# Mutating a minibinder against a Pandoraea membrane protein

The starting design was an 87-residue helical minibinder aimed at a membrane protein from Pandoraea. The target sequence used here may be just one domain of that protein.

Target: MEPECEKYVNPTPVAAATSAPVKRITLDASLLFGFNQFALSDLRPEGRAKLDSIAASLGDNVAHGERIKVAGYTDRIGSQAYNQQLSLHRAQTVRDYFASRGIDAHRIDAVGMGSANPVSSECPDGRSTAAVQCLAVDRRVTIETVPVVASQPH

Starting design: MKEKKVKKLAKEIKKKAKKEPELKSSGMKDLLQHVQKIIDKIDSGEEPVTKDDVNDVDYQLERLELLGQVEVPELFKDMKKLIKALQ

Predicted complex (target, then binder):
């Protein structure tokens, strides 16, 4: 079957080989931590339970050579430098928790995204209680699998 | 006189922070760390204390107090005084 393909639309040659389903999980920061909290000892019990469930689901991905990316996010309140550090520390705590649950830490990349990629919209300016509540969805941690891309040594 | 008040408060905060046992919550530890960075700038004079420095700590103080997460109240009170003096 090549008549239209002989106009030589030889498109992406192995779309299926270049992609596998990506697991992507988003957790509200408030499930995991209190205000400005980021330490392993600060993880809330319900947050730990959710992370345990996620860790169990990721075992096969890591066994098949996949990597895990943990990204922390803040809302826009605060300086860029402050938000970068908070988001990074939170991502690192989640990585460390997964390691304590048996996931190879060398397979986990933790990154802080600061206030990048906001999800909220139409929130009040400033830092009033209403603004802080509206911005809650921006305060999150994402966990995603990074598929193994077949590349040929051979 | 504002500079003298600020330097006096910085000395008191450093003194109390040295005396106090380890803070328990990461929120209070983070607050103290950021306040200490401000104090280091005051002491060295090599970098100015910025509006972002002050506003970030001001927000942390406000939220920790509203959420009832204050530790070592006399240290916390001095940190509030320092930030107010810098505004």
């Amino acid at each position: 079957m090549e008549p239209e393909c002989e106009k030589y639309v030889n498109p992406t040659p192995v779309a299926a080989a270049t992609s596998a389903p990506v697991k992507r999980i988003t957790l509200d920061a408030s499930l995991l931590f209190g205000f400005n909290q980021f330490a392993l000892s600060d993880l809330r019990p319900e947050g730990r339970a959710k992370l345990d469930s996620i860790a169990a689901s990721l075992g096969d991905n890591v066994a098949h050579g996949e990597r895990i990316k943990v990204a922390g996010y803040t809302d826009r309140i605060g300086s860029q430098a402050y938000n970068q550090q908070l988001s990074l520390h939170r991502a690192q705590t989640v990585r460390d928790y997964f390691a304590s649950r048996g996931i190879d830490a060398h397979r986990i990349d933790a990154v802080g995204m600061g206030s990048a990629n906001p999800v909220s919209s139409e929130c009040p300016d400033g830092r009033s209680t209403a603004a802080v509540q509206c911005l809650a969805v921006d305060r999150r941690v994402t966990i995603e699998t990074v598929p193994v891309v077949a590349s040929q040594p051979h | 006189m504002k500079e003298k008040k600020v330097k006096k408060l910085a000395k008191e905060i450093k003194k109390k922070a040295k005396k106090e046992p380890e803070l328990k919550s990461s929120g209070m530890k983070d607050l103290l760390q950021h306040v200490q960075k401000i104090i280091d700038k005051i002491d060295s004079g090599e970098e100015p204390v910025t509006k972002d420095d002050v506003n970030d700590v001001d927000y942390q103080l406000e939220r920790l107090e509203l959420l009832g997460q204050v530790e070592v109240p006399e240290l916390f009170k001095d940190m509030k005084k320092l930030i107010k003096a810098l505004q």

All structures and binding changes described here were computed, not measured in the lab.

The binder met the target with its second and third helices. On helix 2, S26 hydrogen-bonded to the target's D42 and the backbone of F38, while D30 and H34 reached the target's Y82. On helix 3, Y59, R63, L64 and L67 gathered around the target's loop residue F35, and Q60 lay against Y82. The binder's D52 and D56 met the target's S79, and its D58 and E62 formed salt bridges with the target's R127.

Each mutant was made from the working design, the best so far, and compared with it.

## D58P

Proline replaced the binder's D58, a helix 3 partner of the target's R127. The mutation was predicted to be deleterious, and the mutant had no reliable bound pose. Proline cannot form a salt bridge and lacks the backbone NH that a helix needs, so both charge pairing and helix shape may have suffered.

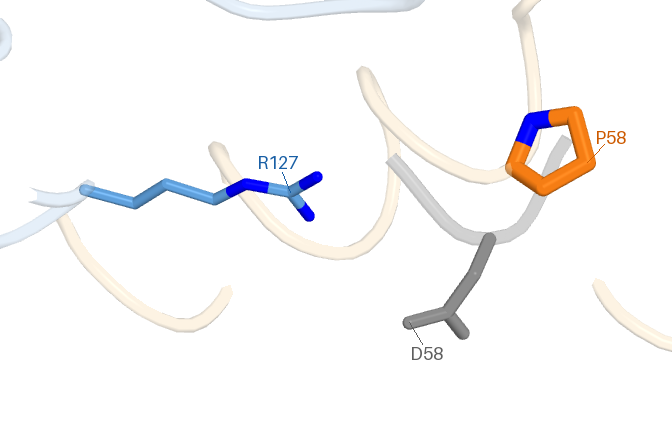
D58P beside the target's R127, with the old side chain in gray, the new one in orange and target residues in blue. Here and below, any dashes link polar atoms that lie close in one sampled model; some don't hold up in repeat predictions, and the text doesn't count them.

## G27T and N55Q

The binder's G27 grazed the target's N36 and Q37, and its N55 lightly touched R127. Changing them to threonine and glutamine was predicted to weaken binding. The mutant could not be placed with confidence. A branched side chain may crowd the loop where glycine fitted, though N55Q could also have been responsible.

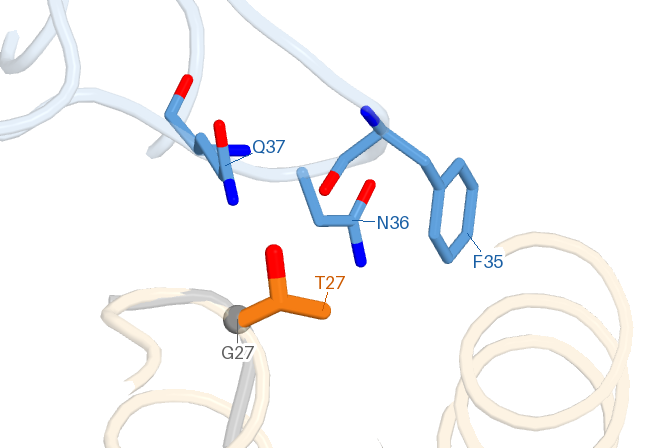
G27T laid onto the earlier design's pose, with the target's F35, N36 and Q37.

## Q36M and Q60M

Two binder glutamines became methionines: Q36, which had no lasting contact with the target, and Q60, which rested on Y82. The pair was predicted to be beneficial, and this mutant became the working design.

M36 stayed clear of the target, and M60 still lay against Y82. The binder's S26 added contacts with the target's A39 and D42, while D30 lost its hydrogen bond to Y82 and H34 eased away from that ring. Methionine may suit an aromatic neighbor better than a polar amide does, but neither mutation was tested alone.

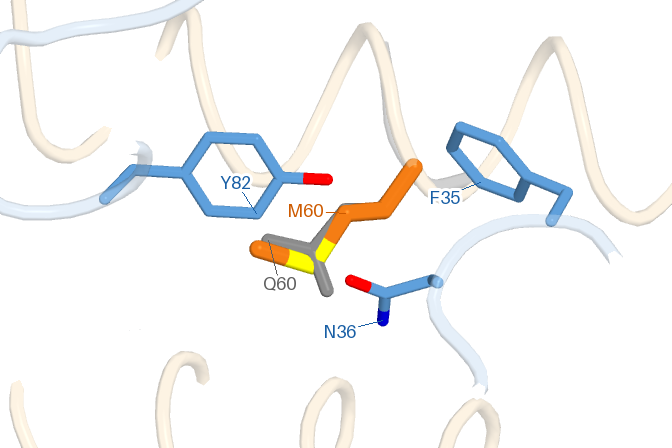
Q60M with the target's F35, N36 and Y82.

## Q33E

Q33, on the binder's helix 2, made no consistent contact with the target. Glutamate here was predicted to be neutral and was not kept. It also stayed out of contact, so the new charge probably had little to attract or repel.

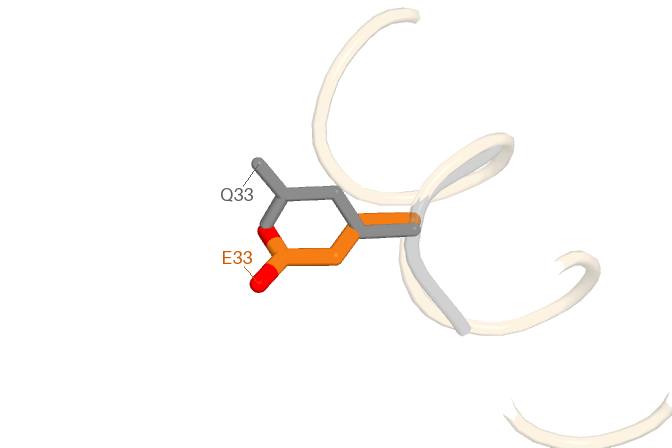
Q33E, with no target residue close enough to be drawn.

## H34F

The binder's H34, now only brushing the target's Y82 and Q85, was changed to phenylalanine. Binding was predicted to weaken. F34 did settle against both residues, so the contacts do not explain the loss, although a polar side chain may be the better neighbor for Q85.

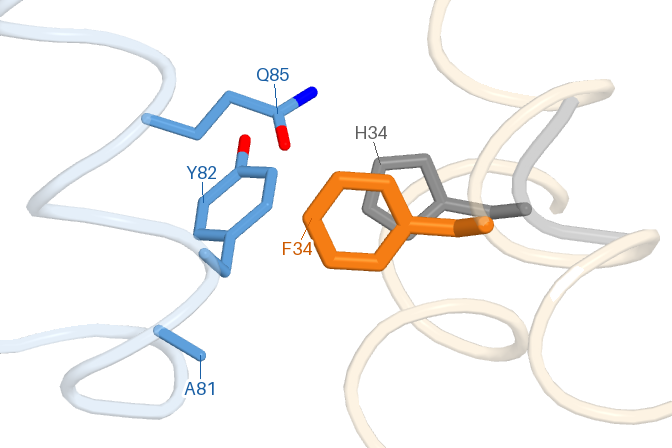
H34F with the target's A81, Y82 and Q85.

## S25H and R63N

Histidine replaced S25, a binder loop residue that skimmed the target's Q37 and D42, and asparagine replaced R63, which lay against F35. Together they were predicted to be strongly deleterious, leaving no trustworthy pose. Asparagine lacks the long stem with which arginine can cover an aromatic ring, but the bulkier residue at 25 may have contributed too.

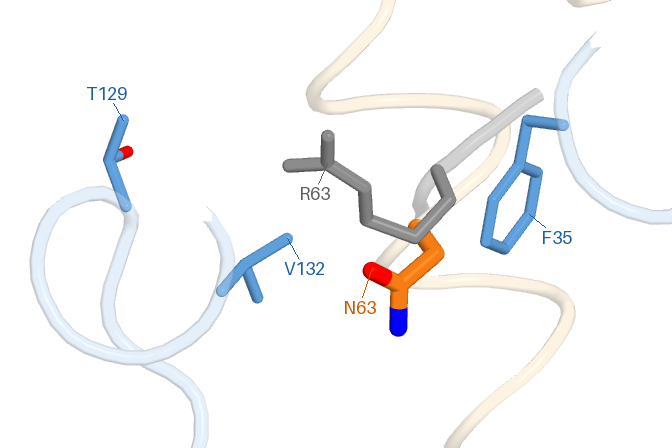
R63N with the target's F35, T129 and V132.

## L64Q

The binder's L64 sat against the target's F35. Swapping it for glutamine was predicted to be neutral, and leucine stayed. Q64 kept the contact, perhaps because its methylene groups could stand in for part of leucine's nonpolar surface.

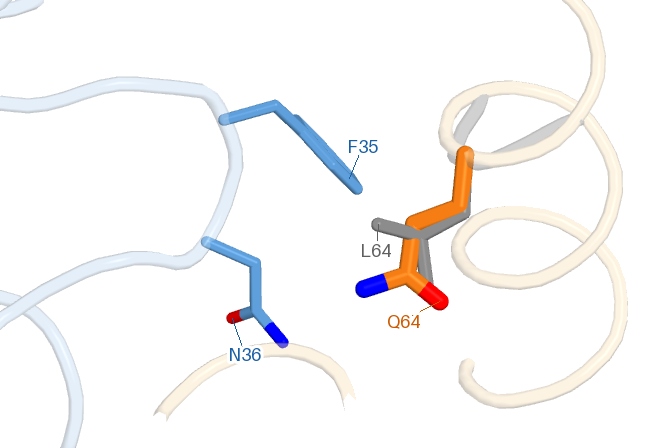
L64Q with the target's F35 and N36.

## S26Q and N55E

The binder's S26 nestled against the target's F38 and A39, hydrogen-bonding to their backbone and to D42, while N55 just reached R127. The mutant with glutamine at 26 and glutamate at 55 was predicted to bind much more weakly. No dependable pose emerged. Glutamine is probably too long to reproduce serine's close-range bonds, although the effect of N55E could not be separated out.

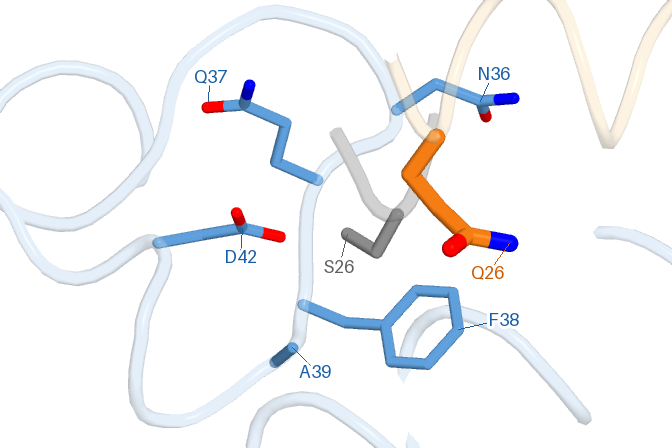
S26Q with the target's N36, Q37, F38, A39 and D42.

## S25D and Y59H

Aspartate replaced the binder's S25, at the fringe of the target's Q37 and D42, and histidine replaced Y59, which leaned on F35, I77 and R127. The combination was predicted to weaken binding sharply, and its placement was uncertain. Histidine would cover less of that largely nonpolar patch, and D25 might be repelled by the target's D42. Either could account for the result.

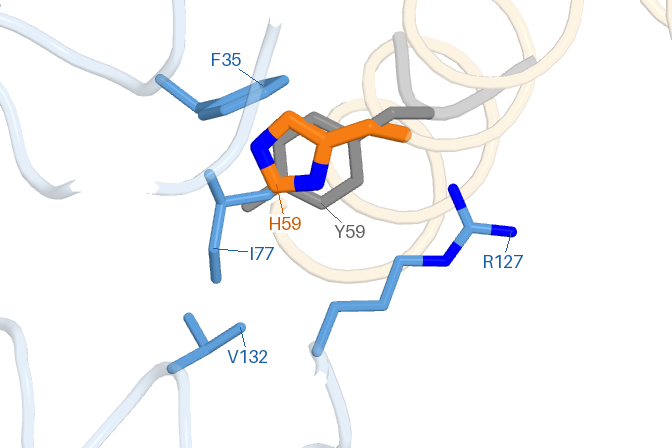
Y59H with the target's F35, I77, R127 and V132.

## L64M

The binder's L64, still in contact with the target's F35, was changed to methionine. This was predicted to be strongly beneficial, and the mutation joined the working design.

M64 kept the contact with F35. The binder's M60 now touched that ring too, and its loop residue Q69 gained a hydrogen bond to the F35 backbone. Leucine is nonpolar but branched, and glutamine is flexible but polar. Being both nonpolar and flexible may have let methionine settle more snugly than either and bring its neighbors closer.

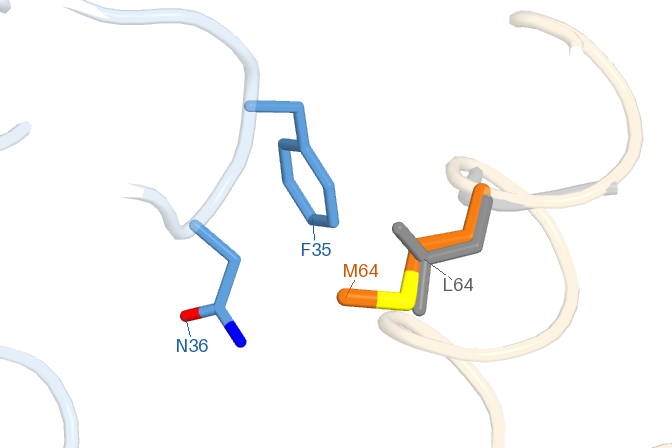
L64M with the target's F35 and N36.

## S26T and R63V

Threonine took the place of the binder's S26, with its bonds to the target's F38, A39 and D42. Valine took the place of R63, which now touched both F35 and V132. The pair was predicted to be highly deleterious and gave no convincing pose. Threonine keeps a hydroxyl but adds a methyl in a close-fitting spot, while valine has little of arginine's reach. Both also favor helices less than the residues they replaced, so either may have hurt.

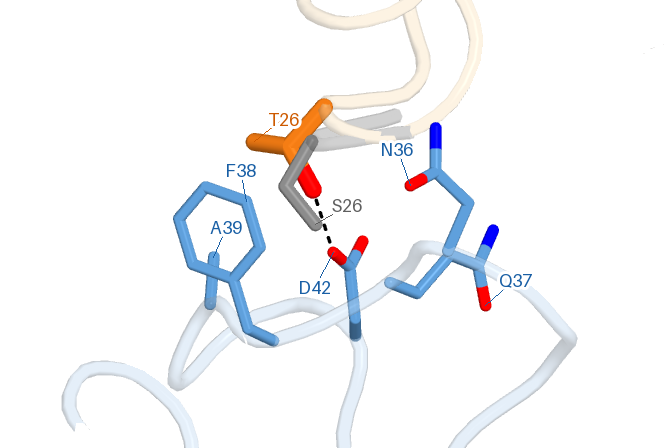
S26T with the target's N36, Q37, F38, A39 and D42.

## D30F and Q33E

The binder's D30, which at this stage hydrogen-bonded to the target's N36 and touched F38, became phenylalanine. Q33, still away from the target, became glutamate. This mutant was predicted to strengthen binding, and both mutations were carried forward.

F30 kept the contact with F38 and extended across Y82, Q85, L86 and H89 on a target helix. The binder's H34 gained a hydrogen bond to Q85, though M60 slipped off F35. E33 made no lasting contact and had been neutral alone in an earlier design, so D30F was the likelier cause. Its ring probably suited this aromatic-rich hollow better than a short, charged side chain.

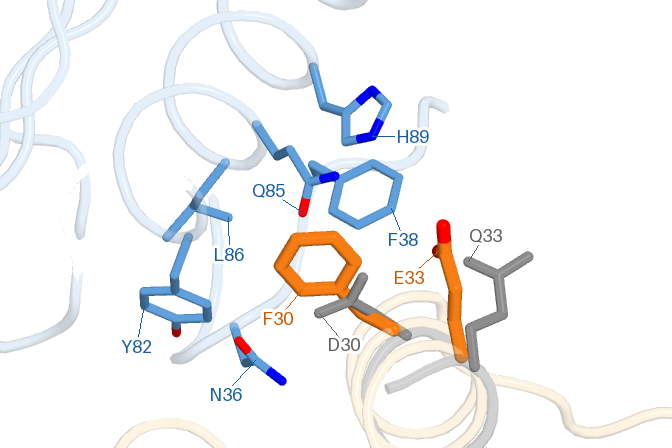
D30F and Q33E with the target's N36, F38, Y82, Q85, L86 and H89.

## N55H and Y59D

The binder's N55, at the edge of the target's R127, became histidine, and Y59, lying on F35, I77 and R127, became aspartate. The predicted effect was deleterious. H55 made no stable contact, and D59 formed a salt bridge with R127 but gave up the tyrosine's packing. An extra charge pair may be a poor trade for that coverage, though N55H could share the blame.

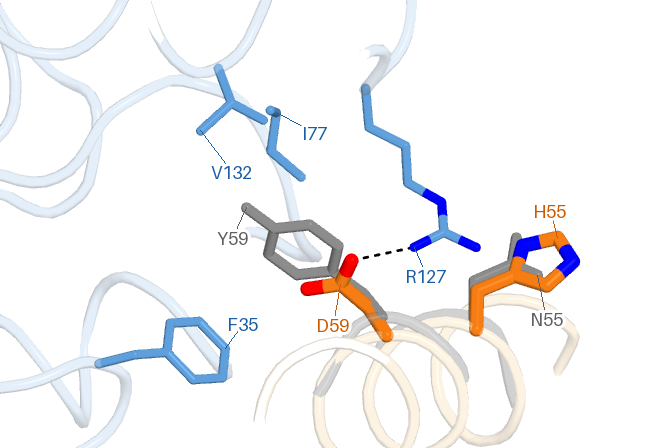
Y59D and N55H with the target's F35, I77, R127 and V132.

## E3I and F30W

Isoleucine replaced E3, which sat on the binder's helix 1 out of contact with the target. Tryptophan replaced F30, in the hollow formed by the target's F38, Y82, Q85, L86 and H89. These changes were predicted to weaken binding.

I3 remained off the interface. W30 kept the phenylalanine's partners and added N36, but the binder's H34 lost its hydrogen bond to Q85. The larger ring may have nudged the helices apart, although an effect of E3I cannot be excluded.

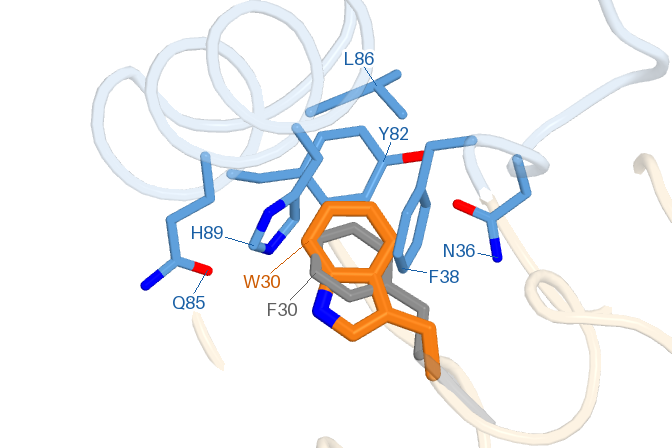
F30W with the target's N36, F38, Y82, Q85, L86 and H89.

## Q69I

The binder's Q69, hydrogen-bonded to the backbone of the target's F35, was changed to isoleucine. The mutation was predicted to be neutral and was not adopted. I69 rested against F35 instead, apparently trading a polar contact for a nonpolar one of similar value.

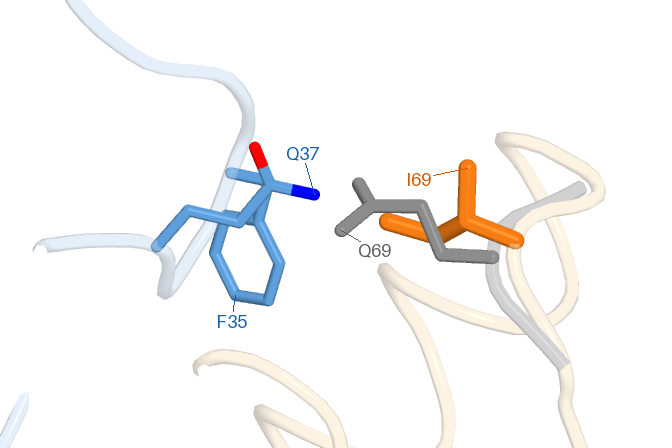
Q69I with the target's F35 and Q37.

## The final design

The best design overall carried D30F, Q33E, Q36M, Q60M and L64M. It was predicted to bind much more strongly than the starting design, with a confidently modelled interface.

Final design: MKEKKVKKLAKEIKKKAKKEPELKSSGMKFLLEHVMKIIDKIDSGEEPVTKDDVNDVDYMLERMELLGQVEVPELFKDMKKLIKALQ

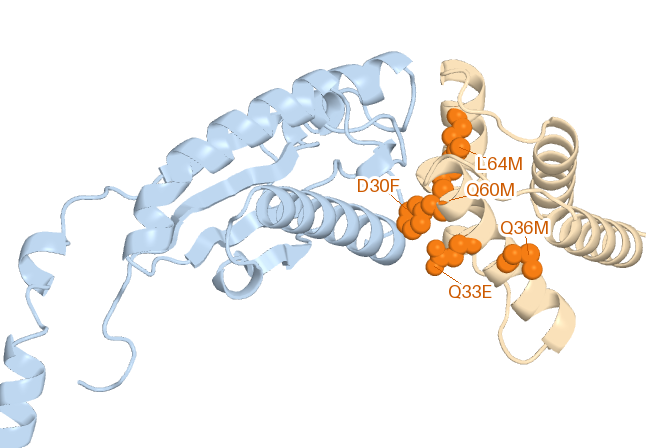
The whole final complex, with the target in pale blue, the binder in pale orange and side chains that differ from the start as orange spheres.

## What this target wants from a binder

The predictions favored nonpolar coverage of two target patches. Around F35, the binder used Y59, R63, M64 and L67, with flexible methionine clearly preferred at 64 and either glutamine or isoleucine acceptable at 69. In the hollow between the target's F38 and the helix bearing Y82, they favored phenylalanine at binder position 30, flanked by a polar H34 bonding to Q85. Methionine at 60 fitted against Y82, though its benefit was never isolated.

Small and polar residues completed the modelled interface: S26 bonded to the target's F38–A39 backbone and D42, G27 lay close to N36, and acidic D58 and E62 paired with R127. The binder's D52 and D56 met S79 but, like E62 and L67, were never varied.

The predictions argued against proline at 58 and phenylalanine at 34. More tentatively, because these changes came in pairs, they disfavored larger side chains at 25–27, tryptophan at 30, smaller ones at 59 and 63, and the replacements tried at 55. Touching more of the target was not enough to improve predicted binding, and the favored side chains appeared to fit their patch while preserving the hydrogen bonds around them.